The target was a bacterial protein containing an NADP-dependent oxidoreductase domain, and its partner was a helical minibinder of 93 residues. All structures and binding effects described here were predicted by computation and should not be taken as experimental findings.

Target sequence: MEKRAFGTTGQQFPILSFGAQRIVDEHGCSEEEAVRIVHRAIEAGVTYFDTAPSYSAGQSEQRLGLALEGRRSDVWIATKTHDRTRDGSWRLLEASLKRLKTDHVDEWRLHNIMTMEELDACFAADGALKALQEAQEQGVVKKLSISGHTNPSVQLEALERFAFDSALVAVSAPDHLIYSFAHEFLPKALERGTAVIGMKVFALGKLAPWYEKALQYTWSLPVSTAIVGMETMDQLERNLAAARSFRPMTEVEQLEFLKEIAHLATPDVLRWKASEWTSGQWYQRP

Starting binder sequence: GLEEEIDEFIREIRELLRSGDPDAKRRMEEKAYHFFDRDVHTTFGKLGGNVDEIARLLERAIERLKRLAEANPELRGVVDRAKSVFERFDALR

Modelled complex:
């Protein structure tokens, strides 16, 4: 499985990384199956695991913590804060550490910053960024990150204000045609040495008919890795096979795929692109 | 339809050009960003994903904006935004 540099952090990760949002009851994944899937991913060489406190009311973090007992040093764990305040973010981190059964995480990110108002709140003296910096100074968190999948201009402004180690952004094929992170954000992040992590590879399942092409498209971008959700062992094995056989798409192949799925590049299909997401409510939506 | 949405957008740009607002340039660029990166895609969906039609409409919008920009250099960012979106559709034709 191809490995890539993670920005300027000195880390390398396989192109396939584990999105833990779907190893939960809500997605029909039992606790026992969740543990089996995570163990199999580790055995196959997957080392980057993404979760968040908002994923199924903490069940994602709890199950990842269970699966990682005795394996914590083998993996990179990233979690998030959706609270825009310093104190709220610390409370979320403390709960995350308990659920994950660890005294530290490798990466902590501002979760889904959609608007300049939210960004300003995070950067205020009592904002979430203060918690990120304090947690890093205390050694509880190693690397600092930001995520967003709606508006590249907000994420660009974030990079101007603060040297995040990584950014988690939506870079599915249809994302290229509407508020394109690949066009607007990715070149700037690369110039700054920020690791770019791809998400929404299947566009919330809309790309299922193009499963392997969807993975190939995102991995053909200069992303460090892609976080892929899975709730079954069969999905994990399919993703591993795709990663092992990965060959970059040519420019022509990318354009041909974009033509096939261009009709999906609308706000009513890519719901994270819809207008008027106000702060505080996004984490309650699919 | 889409022609009417472009007419409305251009009317709004003309109003900001006349307004004397010290923030007019920034407001015009924000309107262009939301219009070309999102609102055009809503219309694209209503057109059944017809790339040729949306690209032709964008070409006409760009021509109109370029004429305005000849006398109003502060519109360069608006024109560049429209061209950026057009180029992504044009590559698919």
């Amino acid at each position: 499985m191809e490995k890539r540099a993670f920005g300027t952090t000195g880390q390398q990760f396989p192109i396939l990384s584990f999105g833990a949002q779907r190893i939960v009851d809500e997605h029909g994944c039992s606790e026992e199956e969740a543990v089996r899937i995570v163990h199999r991913a580790i055995e196959a060489g997957v080392t980057y695991f993404d979760t968040a406190p908002s994923y199924s009311a903490g069940q994602s973090e709890q199950r990842l913590g269970l699966a990682l007992e005795g394996r914590r040093s083998d993996v990179w764990i990233a979690t998030k804060t959706h609270d825009r305040t310093r104190d709220g973010s610390w409370r979320l981190l403390e709960a995350s550490l308990k659920r994950l059964k660890t005294d530290h995480v490798d990466e902590w990110r501002l979760h889904n910053i959609m608007t300049m108002e939210e960004l300003d709140a995070c950067f205020a003296a009592d904002g979430a960024l203060k918690a990120l910096q304090e947690a890093q100074e205390q050694g509880v968190v190693k690397k600092l990150s930001i995520s967003g999948h709606t508006n590249p201009s907000v994420q660009l402004e974030a990079l101007e204000r603060f040297a995040f180690d990584s950014a988690l952004v939506a870079v599915s094929a249809p994302d290229h045609l509407i508020y394109s992170f690949a066009h607007e954000f990715l070149p700037k992040a690369l110039e700054r040495g920020t690791a770019v992590i791809g998400m929404k590879v299947f566009a919330l399942g809309k790309l299922a008919p193009w499963y392997e092409k969807a993975l190939q498209y995102t991995w053909s971008l200069p992303v460090s890795t892609a976080i892929v959700g899975m709730e079954t062992m069969d999905q994990l094995e399919r993703n591993l096979a795709a990663a092992r056989s990965f060959r970059p798409m040519t420019e022509v192949e990318q354009l041909e795929f974009l033509k096939e799925i261009a009709h999906l590049a609308t706000p009513d299909v890519l719901r994270w692109k819809a207008s008027e997401w106000t702060s505080g409510q996004w984490y309650q939506r699919p | 339809g889409l022609e009417e949405e472009i007419d409305e957008f251009i009317r709004e740009i003309r109003e900001l050009l006349r307004s004397g607002d010290p923030d007019a340039k920034r407001r015009m660029e924000e309107k262009a960003y939301h219009f070309f990166d999102r609102d055009v895609h809503t219309t694209f969906g209503k057109l059944g994903g017809n790339v040729d039609e949306i690209a032709r409409l964008l070409e006409r919008a760009i021509e109109r904006l370029k004429r305005l920009a000849e006398a109003n250099p502060e519109l360069r960012g608006v024109v560049d935004r429209a061209k950026s979106v057009f180029e992504r559709f044009d590559a698919l034709r």

The site comprised target residues Asn151 to Ser153, a stretch from His176 to Glu184 containing the Ile178 to Ser180 loop, and helical and loop residues between Leu255 and Ser275. From the binder's second helix, Tyr33, His34, Asp37 and Arg38 surrounded target Tyr179, His41 lay against Leu177 and Ile178, and Phe44 rested on Ala262 and His263. From its fourth helix, Arg81 and Arg88 formed salt bridges with target Glu184, while Leu92 met Leu177, Leu258 and Lys259. Each mutant was made from, and compared with, the working design, meaning the best so far. Substitutions always refer to the binder.

Substituting Arg38 to Gln was predicted to leave binding about the same. Glutamine still lay against target Tyr179 and exchanged Ser275 for Pro267, suggesting that this contact did not require a positive charge. The starting binder remained the working design.

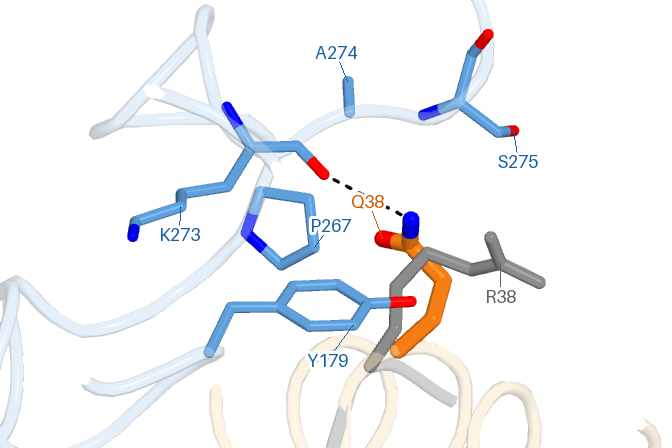
Arg38 to Gln near target Tyr179, Pro267 and Ser275, with the old side chain gray, the new one orange and target residues blue. Dashes in these pictures mark polar contacts in a single prediction; the text follows the consensus of the predictions, so the two can differ.

For Leu92 to Arg, the prediction was much weaker binding. Leucine had sat against target Leu177, Leu258 and Lys259, whereas the mutant could not be placed reliably. A charged side chain probably suited neither the leucines nor the positive lysine.

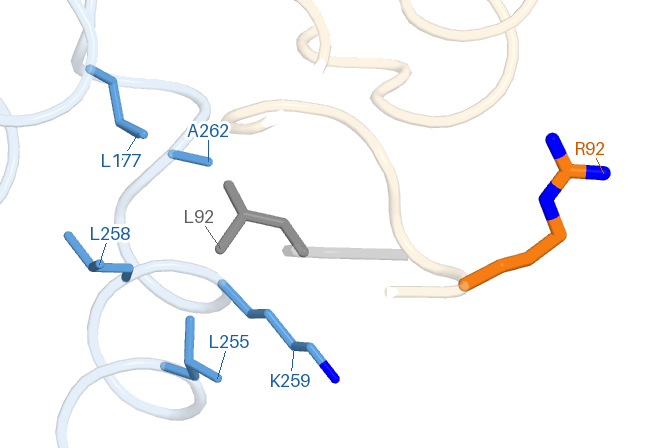
Leu92 to Arg, overlaid on the working design's pose, near target Leu177, Leu258 and Lys259.

The modelled consequence of Arg88 to Phe was a large loss of binding, with no dependable pose. Phenylalanine could supply neither arginine's hydrogen bond to the target His176 backbone nor its salt bridge with Glu184, which may explain the loss.

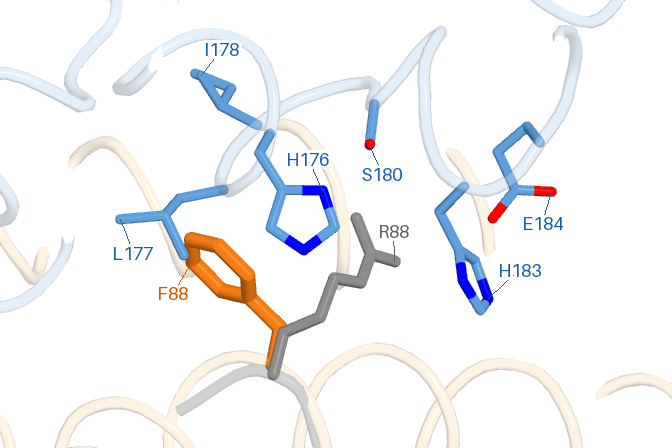
Arg88 to Phe, overlaid on the working design's pose, near target His176, His183 and Glu184.

Changing Leu92 to Ser was expected to make the binder far less potent, and its placement became uncertain. Small, polar serine presumably could not cover target Leu177 and Leu258 as leucine had.

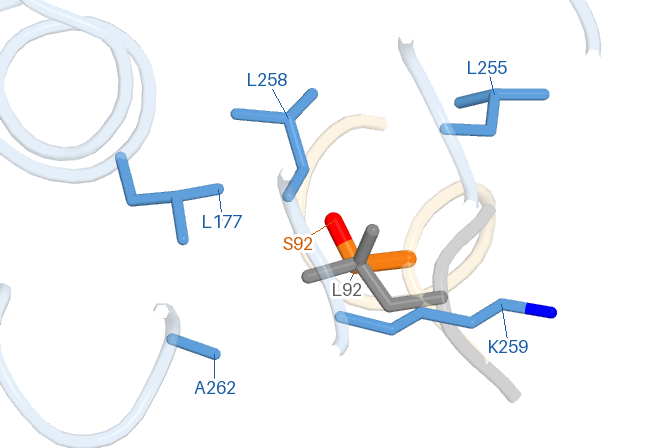
Leu92 to Ser near target Leu177, Leu258 and Lys259.

With Leu92 to Phe, predicted binding was weaker. The ring retained target Leu177 and Leu258 and reached Leu255, while packing against Lys259 gave way to a hydrogen bond from the binder's backbone. Elsewhere, binder Arg38 lost target Ser275. Hydrophobicity apparently preserved the pose, but the flat ring may have fitted less well than branched leucine.

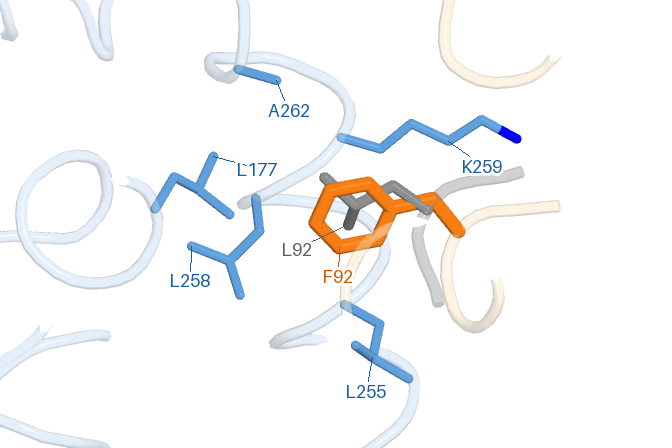
Leu92 to Phe near target Leu177, Leu255, Leu258 and Lys259.

Combining Tyr33 to Asp, Arg38 to Lys and Leu92 to Tyr greatly reduced computed binding and left no trustworthy pose. The substitutions removed a ring that had hydrogen-bonded to target Asn151 and the Ser153 backbone, shortened a neighbor of Tyr179, and enlarged the residue facing Leu258. Their effects could not be separated.

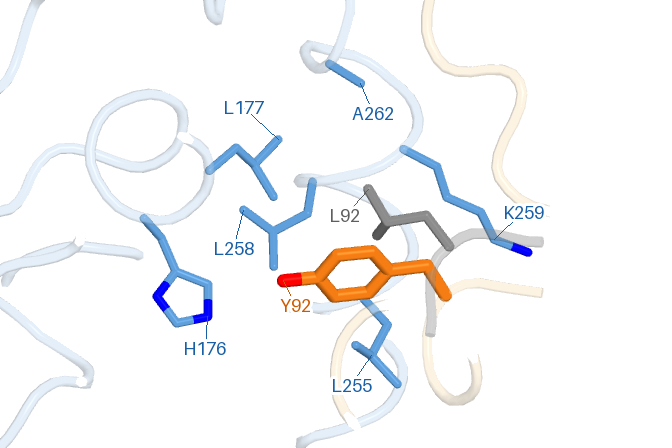
Leu92 to Tyr near target Leu177, Leu255, Leu258 and Lys259.

A mutant carrying Tyr33 to Phe, Asp37 to His and Arg88 to Phe was predicted to bind far less well. No convincing complex emerged. It lacked the tyrosine hydroxyl near target Asn151 and Ser153 and altered a contact with Tyr179, but Arg88 to Phe had been similarly damaging alone, so the other substitutions could not be judged.

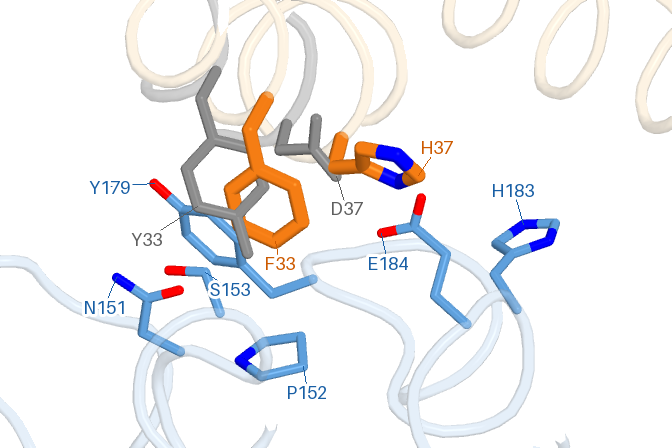
Tyr33 to Phe and Asp37 to His near target Asn151, Ser153, Tyr179 and Glu184.

For Asp37 to Glu, the models indicated improved binding. Glutamate kept the packing on target Tyr179 and added a hydrogen bond to its backbone, and binder His34 now also packed on that tyrosine. The extra methylene probably gave useful reach, although the negative charge remained close to target Glu184. This mutant became the working design.

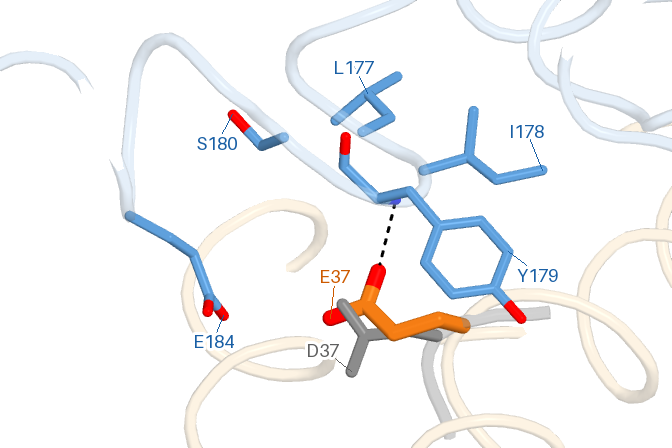
Asp37 to Glu near target Tyr179, Ser180 and Glu184.

The predicted result of Gly49 to Thr, Arg88 to Leu and Phe89 to Leu together was sharply weakened binding. Leu88 lay against target His176 and Leu177 but lacked arginine's hydrogen bond to the His176 backbone, and neither Thr49 nor Leu89 made stable contact. Binder Phe44 also lost target His263. Removing the arginine was a plausible cause, though not an isolated one.

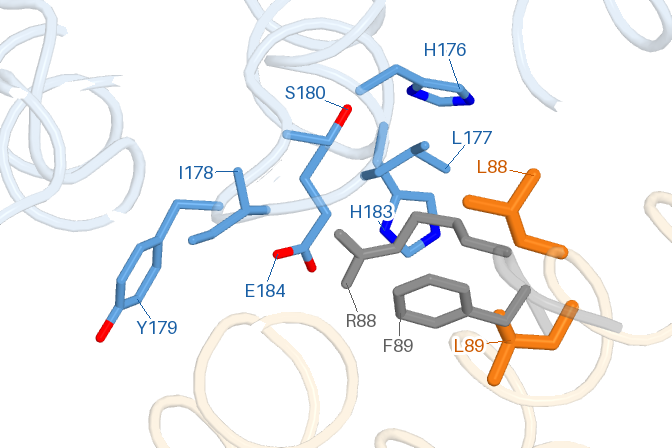
Arg88 to Leu and Phe89 to Leu near target His176, Leu177 and Glu184.

Substituting Val51 to Ile, in the third helix, was expected to make the binder more potent. Valine had only grazed target Ala262, whereas isoleucine packed against it, probably closing a small nonpolar gap. Binder Arg88 also gained a hydrogen bond to the target Leu177 backbone. Ile51 joined Glu37 in the working design.

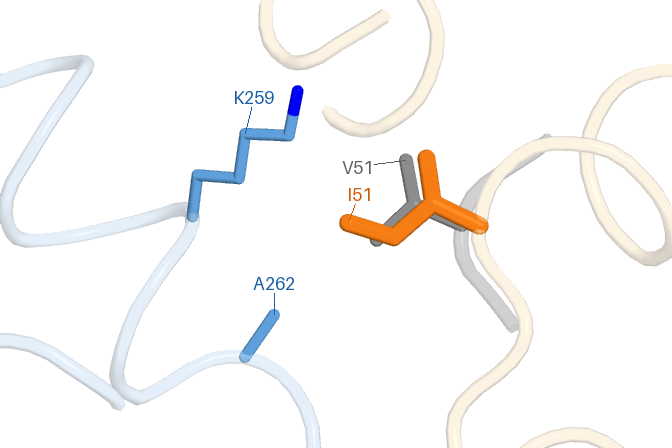
Val51 to Ile near target Lys259 and Ala262.

With His41 to Phe, predicted binding was essentially unchanged. Both rings packed on target Leu177, Ile178 and Ala265, but phenylalanine gave up the hydrogen bond to the Leu177 backbone. Its greater hydrophobicity may have compensated. The working design kept His41.

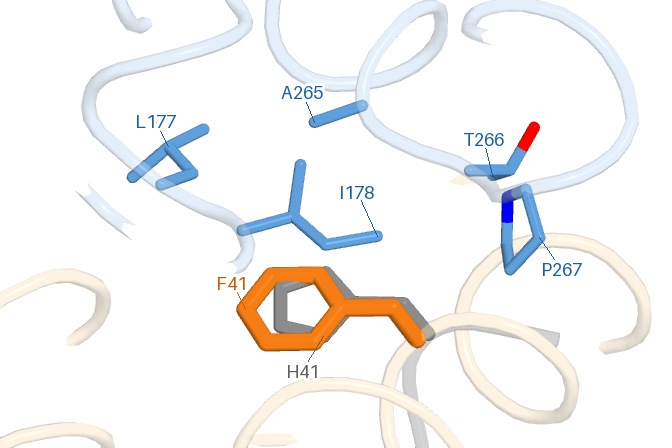
His41 to Phe near target Leu177, Ile178 and Ala265.

The computed effect of Lys31 to Met was likewise to preserve binding. Although position 31 belonged to the second helix, neither side chain engaged the target consistently, and the substitution was not retained.

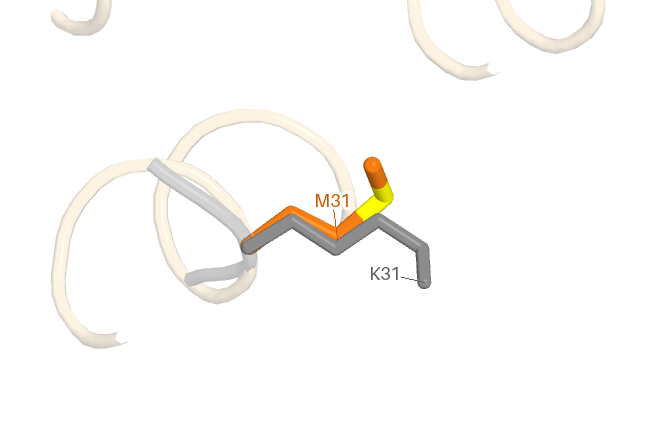
Lys31 to Met, with no target residue close enough to be drawn.

Together, Arg38 to Leu, Arg81 to Pro and Arg88 to Phe were predicted to make the binder much less potent, and no reliable pose was found. The arginines had made polar contacts with target Tyr179, Glu184 and the Leu177 backbone, respectively. Proline could also have distorted the fourth helix, although Phe88 alone might have accounted for the result.

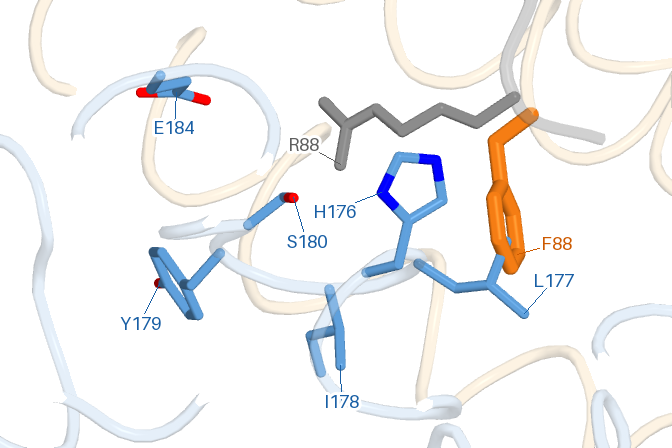
Arg88 to Phe, overlaid on the working design's pose, near target His176, Leu177 and Glu184.

For His34 to Phe, modelled binding was weaker. Histidine had packed on and hydrogen-bonded to target Tyr179, whereas phenylalanine merely brushed Tyr179, Tyr283 and Arg285. Binder Arg38 lost its own hydrogen bond to Tyr179, suggesting that the polar ring helped organize this cluster.

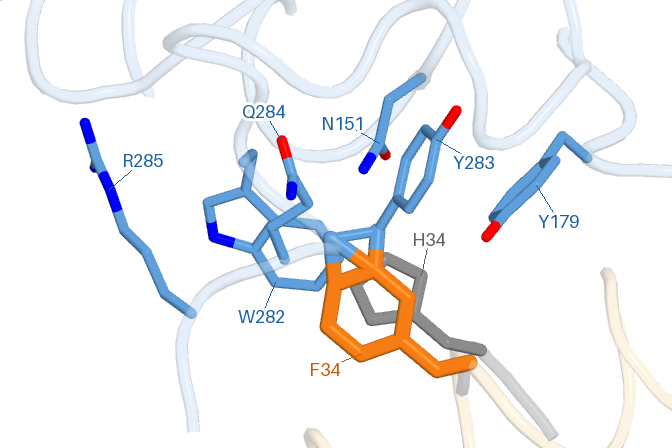
His34 to Phe near target Tyr179, Tyr283 and Arg285.

The expected consequence of Phe44 to Val was a large drop in binding. Valine, apparently too short, made no lasting contact where the ring had covered target Ala262 and His263. Binder His41 also lost target Ala265, and new hydrogen bonds to Glu184 and Lys259 did not make up the difference.

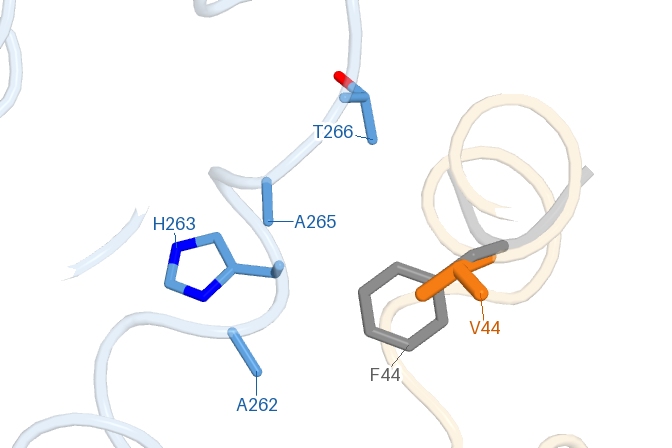
Phe44 to Val near target Ala262, His263 and Ala265.

Introducing Phe44 to Tyr, Gly49 to Asn and Ile51 to Ala was predicted to leave the binder far less potent. Tyr44 scarcely reached target Ala262, Ala51 lost it, and Asn49 remained as marginal to His263 as glycine had been. Poorer coverage of Ala262 was a likely cause, but no single substitution could be blamed.

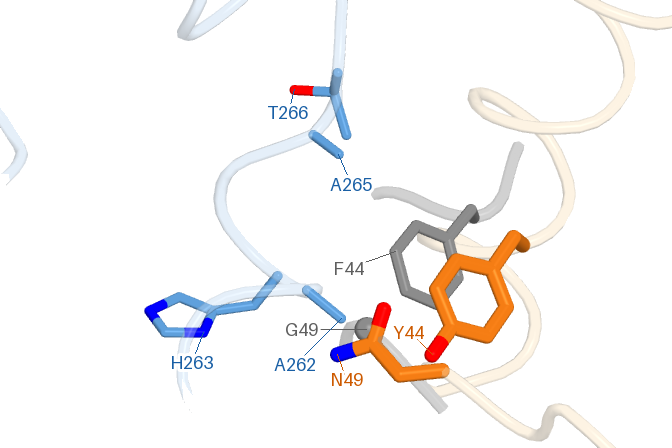
Phe44 to Tyr and Gly49 to Asn near target Ala262 and His263.

For His41 to Phe combined with Arg67 to Glu and Ser84 to Lys, predicted binding improved. Phe41 again packed on target Leu177, Ile178 and Ala265, Glu67 made no steady contact, and Lys84 just reached Glu184, where serine had skimmed His183. Binder Arg88 gained packing on target His183. Lysine may have complemented the acidic Glu184, but the contacts did not clearly explain the gain, and Phe41 alone had been neutral. All three substitutions were carried forward.

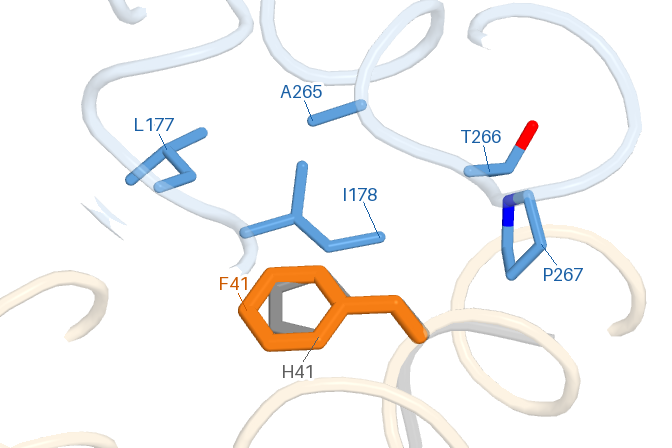
His41 to Phe near target Leu177, Ile178 and Ala265.

This mutant was the best design overall, with a confidently modelled interface and far better predicted binding than the starting binder. It carried Asp37 to Glu, His41 to Phe, Val51 to Ile, Arg67 to Glu and Ser84 to Lys.

Final binder sequence: GLEEEIDEFIREIRELLRSGDPDAKRRMEEKAYHFFERDVFTTFGKLGGNIDEIARLLERAIERLKELAEANPELRGVVDRAKKVFERFDALR

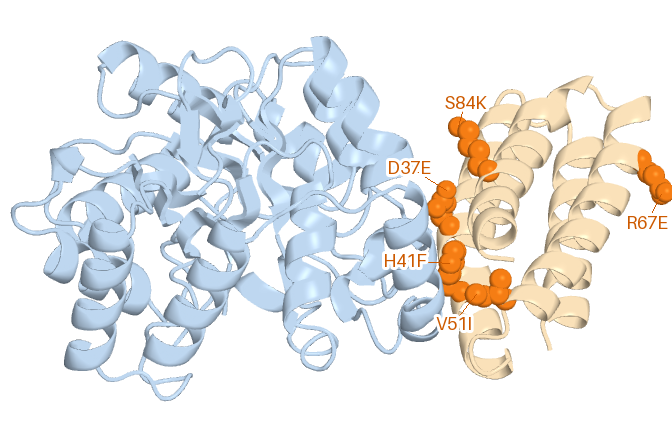
The final complex, with the target pale blue, the binder pale orange and side chains that differ from the start shown as orange spheres.

Taken together, the predictions favored closely fitted nonpolar side chains on the binder: leucine at 92 against target Leu177 and Leu258, and phenylalanine at 44 with isoleucine at 51 over Ala262. Around target Tyr179 they favored hydrogen-bonding residues, namely histidine at binder position 34 and glutamate rather than aspartate at 37. Arginine was preferred at 88, within reach of the target's backbone and Glu184. Binder Tyr33 and Arg81 also made polar contacts, although neither was tested alone. Position 38 tolerated glutamine, and position 41 accepted histidine or phenylalanine. The predictions argued against shrinking Phe44, placing a charged, small polar or aromatic residue at 92, and exchanging His34 or Arg88 for a purely hydrophobic side chain.